# Editing a nanobody against a pyrin domain-containing protein

A glutamate near the end of a helix offers its negative charge to an incoming binder, at a site that also includes leucines and a loop bearing arginine and histidine. The target is a pyrin domain-containing protein from Elopomorpha, and the binder is a nanobody. All structures and binding effects here are model predictions, not experimental findings.

Target sequence: MYGGSEIKCSAMAGVPGLLASTLDELLAEELKRFRWNLTHDVPLGFCPIPKGKLQNRDVPDTVDQMLDSYGEEGAVKVTLHILKKTRHHNLAQTLEKDYRSVEAHGARDHGQAGSHEKKCSIQAPNH

Starting nanobody: QVQLQESGGGLVQPGGSLRLSCAASGTDISYRPNGWYRQAPGKERELVASISRRGTTYYAESVEGRFTISRDNVKNTLYLQMNSLKPEDTAMYYCRDDRTQSWGQGTQVTVSS

Numbering is sequential along each chain, with no antibody scheme. That glutamate is the target's Glu25, initially met by Ser52, Arg53 and Arg54 in the binder's CDR2 loop. Each round edits the best binder so far, called the reference, and is judged against it.

## Round 1: tyrosine 58 to asparagine, aspartate 98 to isoleucine

Could these edits cost the binder some of its grip?

Prediction: Yes, the grip loosens greatly.

In the reference, Tyr58 rests against target Arg87 and His88, while Asp98 in CDR3 touches target Leu27 and hydrogen-bonds to the Ala28 backbone. The variant has no reliable pose. Asparagine offers less packing surface and isoleucine's side chain cannot hydrogen-bond, so either may be responsible.

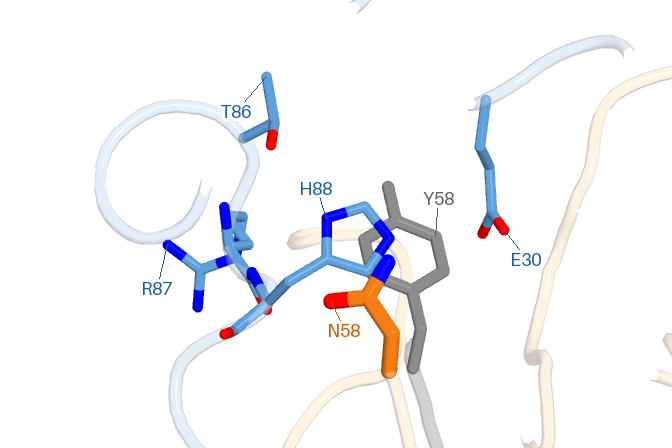
Tyrosine 58 to asparagine near target Arg87 and His88, with the old side chain gray, the new orange and target residues blue. In every panel, a dashed line is a polar contact in that particular model; some don't hold up in repeat predictions, and the text doesn't count them.

## Round 2: arginine 53 to tyrosine, arginine 54 to serine

Say we engineer these in: gain, loss or no real change?

Prediction: A large loss.

Both arginines form salt bridges with target Glu25. Without them the model cannot place the binder confidently, perhaps because neither replacement adequately pairs with the carboxylate.

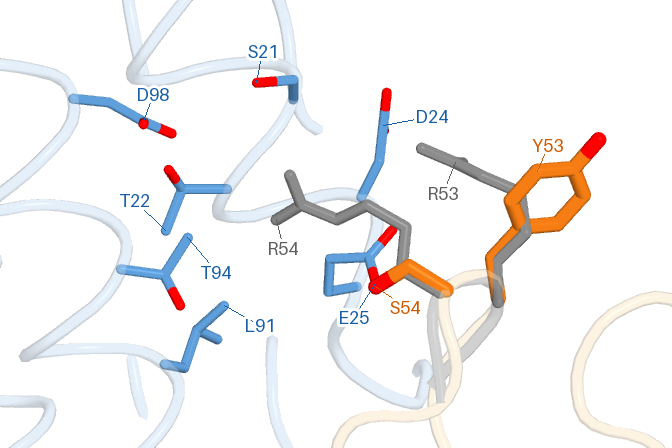
Arginine 53 to tyrosine and arginine 54 to serine, overlaid on the reference pose near target Asp24 and Glu25.

## Round 3: glycine 35 to methionine, serine 52 to tyrosine, arginine 53 to threonine, arginine 54 to serine

Is this set positive, negative or null for affinity?

Prediction: Strongly negative, most likely.

The Glu25 salt-bridge partners go again, along with Ser52, which hydrogen-bonds to the same target residue. Methionine adds bulk in CDR1 beside target Leu27. No dependable pose emerges to separate these effects.

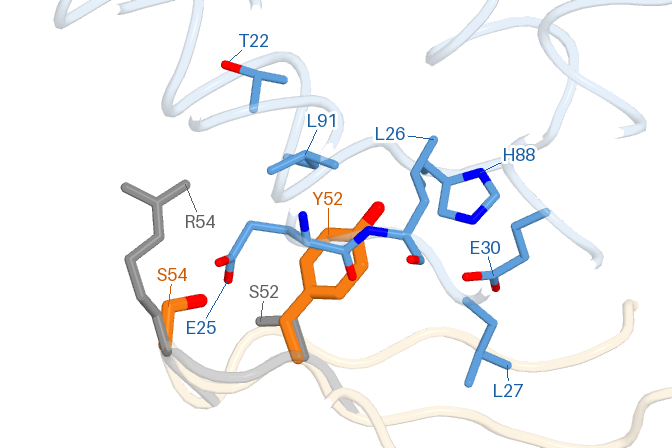
Serine 52 to tyrosine and arginine 54 to serine, overlaid on the reference pose near target Glu25 and Leu27.

## Round 4: proline 33 to asparagine, asparagine 34 to leucine, threonine 56 to serine, tyrosine 58 to methionine

Do these edits improve complementarity?

Prediction: Yes, binding improves greatly.

Pro33 only packs against the target, whereas Asn33 keeps contact with Glu25 and Leu27 and donates a hydrogen bond to the Asp24 backbone. Leu34, like its predecessor, grazes target Leu27. Ser56 sits more lightly than threonine on target Asn90 and Leu91, and flexible Met58 preserves the packing on Arg87 and His88.

Elsewhere, binder Thr57 gains a hydrogen bond to target Asn90, framework Tyr37 meets target Glu29, and Arg53 trades its salt bridge for a bond to the target's Asp24 backbone. No single edit can take the credit. All four enter the reference.

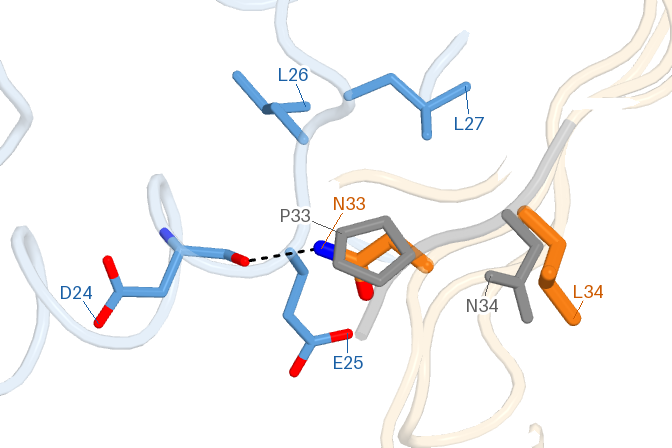
Proline 33 to asparagine and asparagine 34 to leucine, beside target Asp24 through Leu27.

## Round 5: arginine 53 to isoleucine, serine 56 to alanine, arginine 96 to glutamate, aspartate 97 to serine

Could you tell me whether these improve affinity?

Prediction: No, affinity is about steady.

Ile53 gives up the bond to target Asp24, and Glu96 in CDR3 loses arginine's salt bridge to target Glu29. Ala56 settles against target Leu91, while position 97 still only brushes Leu27. Either the lost bonds matter little or new packing offsets them. The reference stays.

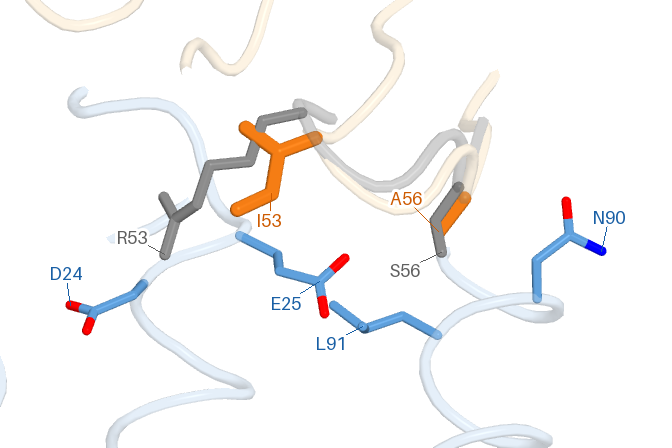
Serine 56 to alanine and arginine 53 to isoleucine, near target Asp24, Glu25 and Leu91.

## Round 6: asparagine 33 to lysine, serine 50 to isoleucine

Should I expect this pair to boost binding?

Prediction: No, expect a steep decline.

Asn33 bonds to the target's Asp24 backbone, and Ser50 in CDR2 to its Glu30. Lysine might seem suited to this acidic patch, but it is much longer than asparagine, and isoleucine lacks serine's hydroxyl. The binder's placement becomes uncertain.

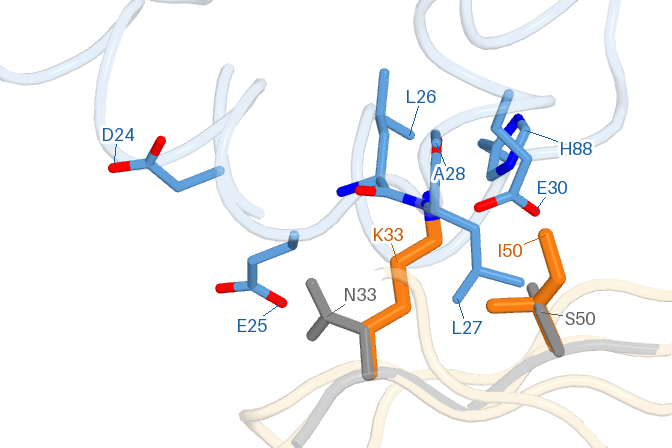
Asparagine 33 to lysine and serine 50 to isoleucine, overlaid on the reference pose near target Asp24 and Glu30.

## Round 7: leucine 34 to methionine, serine 50 to arginine, serine 52 to asparagine, threonine 57 to tryptophan

Could these edits weaken the binder's hold?

Prediction: Yes, considerably.

Leu34 has little contact to lose, but Ser50, Ser52 and Thr57 hydrogen-bond to target Glu30, Glu25 and Asn90 respectively. All three grow, and no trustworthy pose remains. Crowding may outweigh any attraction between Arg50 and the target's glutamate.

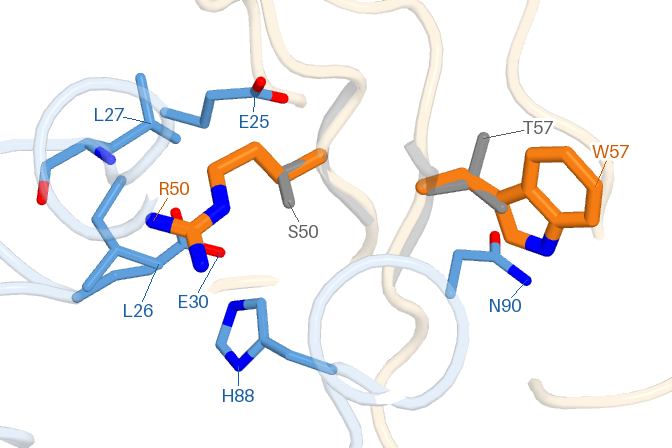
Serine 50 to arginine and threonine 57 to tryptophan, overlaid on the reference pose near target Glu30 and Asn90.

## Round 8: asparagine 33 to aspartate, leucine 34 to tyrosine

Say we make both edits: does binding gain, lose or hold?

Prediction: It loses heavily.

Asp33 only skims target Asp24 through Leu27, and the backbone hydrogen bond disappears. Aspartate resembles asparagine in shape but lacks its donor group and brings negative charge to an acidic surface. That is a plausible cause, although Tyr34, still marginal at target Leu27, may contribute.

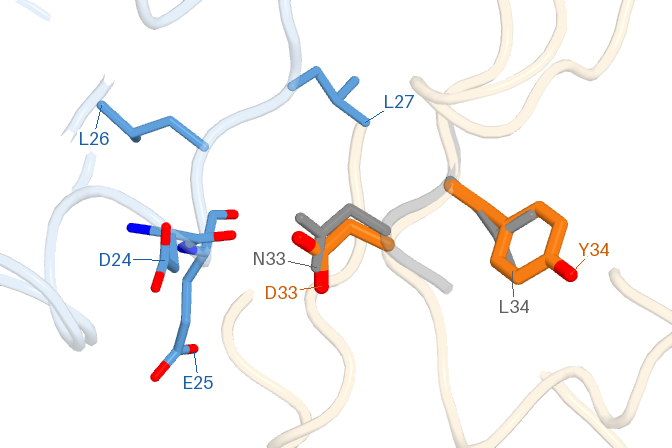
Asparagine 33 to aspartate and leucine 34 to tyrosine, beside target Asp24 through Leu27.

## Round 9: glycine 35 to glutamine, arginine 96 to leucine

How would you rate this pair for affinity?

Prediction: Very negative, most likely.

Gly35 lies next to target Leu27, and Arg96 pairs with target Glu29. The variant finds no convincing pose. Since round 5 tolerates losing that salt bridge, suspicion falls more on adding a side chain at 35.

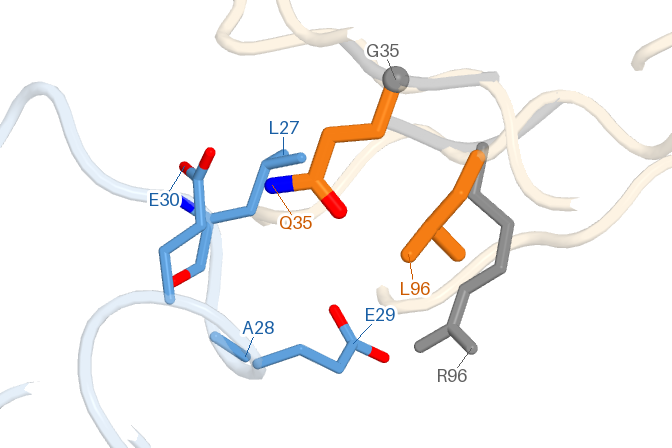
Arginine 96 to leucine and glycine 35 to glutamine, overlaid on the reference pose near target Leu27 and Glu29.

## Round 10: glycine 35 to asparagine, arginine 96 to phenylalanine

Do these edits make the surfaces fit better?

Prediction: No, binding worsens sharply.

Again the model cannot settle on a pose. Even asparagine may be too large beside target Leu27, though an aromatic ring facing the charged Glu29 could also hurt.

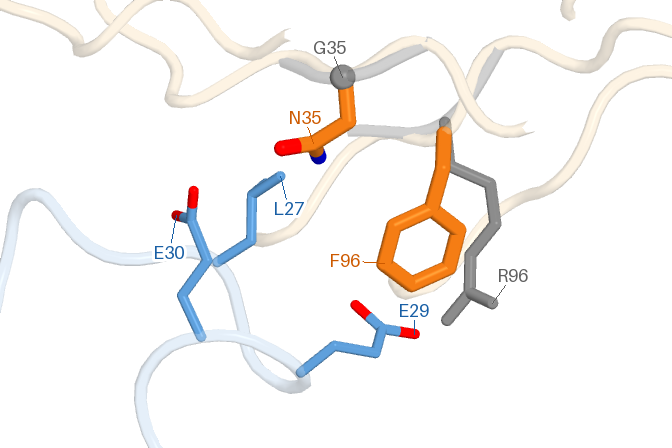
Arginine 96 to phenylalanine and glycine 35 to asparagine, overlaid on the reference pose near target Leu27 and Glu29.

## Round 11: serine 50 to phenylalanine, methionine 58 to leucine

Would you tell me whether affinity improves?

Prediction: No, it drops a long way.

Phenylalanine replaces the hydroxyl serving target Glu30 with a bulky ring, and branched leucine may fit target Arg87 and His88 differently from methionine. The pose is unreliable, as with the other large residues at 50.

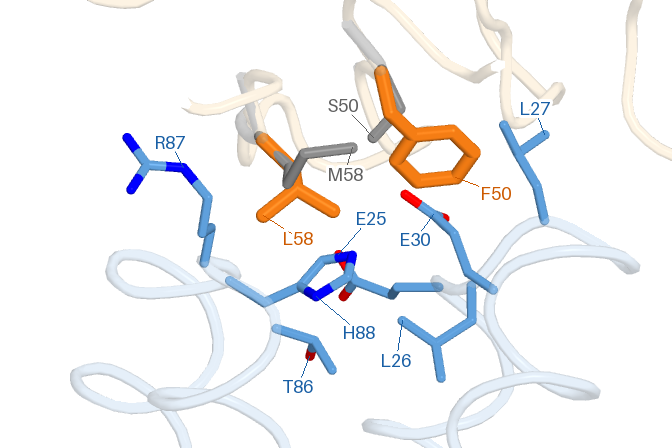
Methionine 58 to leucine and serine 50 to phenylalanine, overlaid on the reference pose near target Glu30, Arg87 and His88.

## Round 12: glycine 35 to methionine, aspartate 98 to tyrosine

Should I expect stronger binding here?

Prediction: No, expect a major decline.

Both binder residues lightly touch target Leu27 in the reference. Larger side chains could in principle cover that leucine, but no credible pose results, suggesting there is little room.

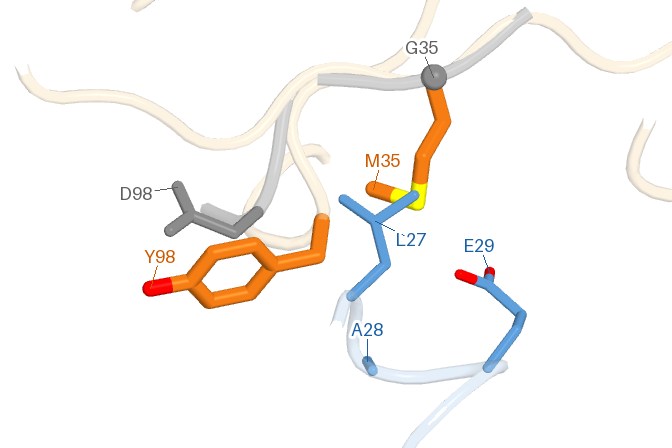
Aspartate 98 to tyrosine and glycine 35 to methionine, overlaid on the reference pose near target Leu27 and Ala28.

## Round 13: tyrosine 31 to asparagine, asparagine 33 to proline, leucine 34 to glycine, methionine 58 to serine

Could this set cost the binder some grip?

Prediction: Yes, a great deal.

Positions 31 and 34 make little or no contact either way. Pro33 lies against target Leu26 and Leu27 but cannot donate the bond to Asp24. Ser58 bonds to the target's Arg87 backbone and still touches His88, yet gives up packing on Arg87. Several round 4 gains vanish, which probably explains the decline.

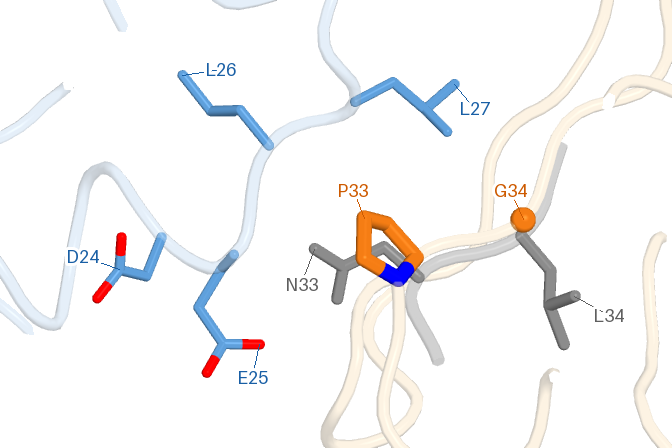
Asparagine 33 to proline and leucine 34 to glycine, beside target Asp24 through Leu27.

## Round 14: serine 50 to alanine, serine 52 to alanine

Say we remove both hydroxyls: gain, loss or no real change?

Prediction: A loss.

The binder stays docked, but these positions lose their hydrogen bonds to target Glu30 and Glu25. The drop is milder than in the variants with bulky residues at 50, suggesting that both size and hydrogen bonding matter.

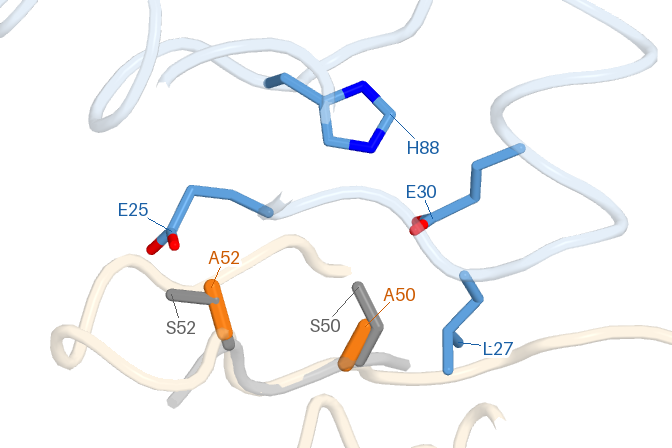
Serine 50 to alanine and serine 52 to alanine, near target Glu25 and Glu30.

## Round 15: arginine 53 to histidine, arginine 54 to asparagine

Would you rate this pair positive, negative or null for affinity?

Prediction: Positive, most likely.

His53 packs against target Glu25, whereas arginine reaches Asp24. Asn54 replaces the Glu25 salt bridge with a hydrogen bond. Positive charge here thus seems dispensable in this reference, though the contacts do not clearly explain the gain. Both edits are carried forward.

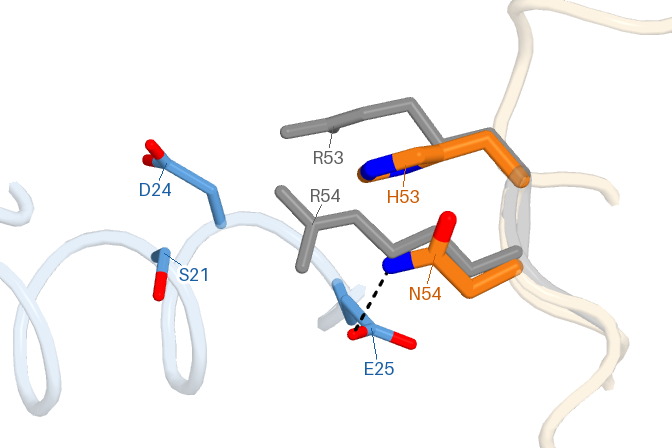
Arginine 54 to asparagine and arginine 53 to histidine, near target Asp24 and Glu25.

## Round 16: serine 52 to glycine, asparagine 54 to arginine

Do these edits improve complementarity with the target?

Prediction: Yes, binding improves.

Gly52 surrenders serine's hydrogen bond to target Glu25. Arg54 restores the salt bridge, bonds to Glu25 through its own backbone and reaches the backbone of target Ser21. Binder His53 and Ser56 also gain bonds to Glu25, while Arg96 loses its salt bridge to target Glu29. Glycine may let the loop close around Glu25, although neither edit is tested alone. Both are kept.

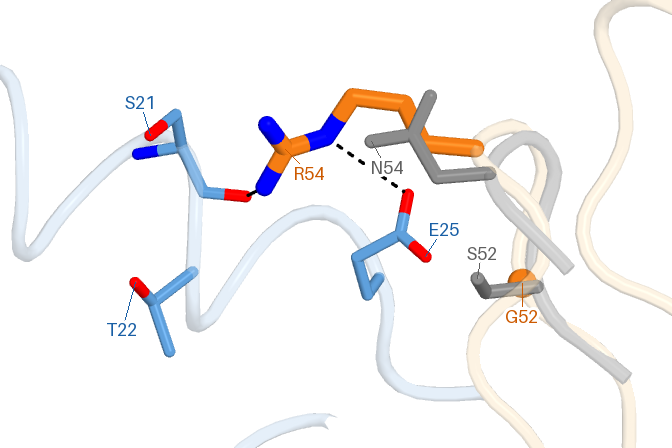
Asparagine 54 to arginine and serine 52 to glycine, near target Ser21 and Glu25.

## What this target wants from a binder

The round 16 design is the best overall, with a confidently modelled interface and predicted binding far better than the start.

Final nanobody: QVQLQESGGGLVQPGGSLRLSCAASGTDISYRNLGWYRQAPGKERELVASIGHRGSTMYAESVEGRFTISRDNVKNTLYLQMNSLKPEDTAMYYCRDDRTQSWGQGTQVTVSS

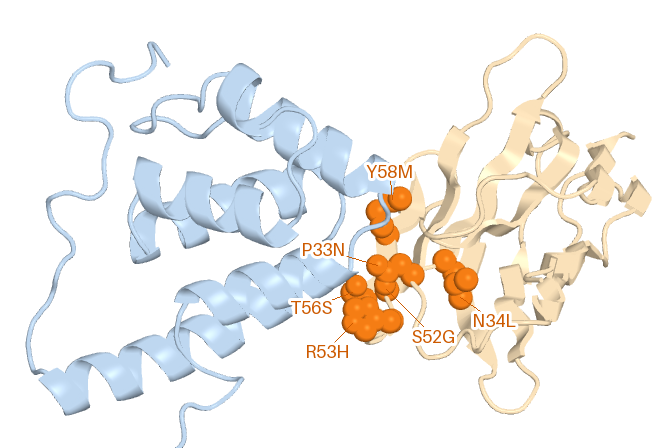
The final complex, with the target pale blue, the binder pale orange and side chains that differ from the start as orange spheres.

The predictions favor surrounding target Glu25 with hydrogen-bond donors, here the binder's His53, Arg54 and Ser56, next to a glycine at 52. They favor a neutral donor, Asn33, for the target backbone from Asp24 to Leu26, and a small hydroxyl, Ser50, for target Glu30. On the other flank, Thr57 bonds to target Asn90 and Met58 supplies flexible packing against Arg87 and His88. Framework Tyr37, Leu47 and Glu64 add support at target Glu29, Leu27 and Arg87 respectively.

The predictions disfavor any side chain tried at binder position 35, bulk at 50, charge at 33 and large hydrophobic replacements for Asp98. Because every round combines edits, these preferences remain inferences.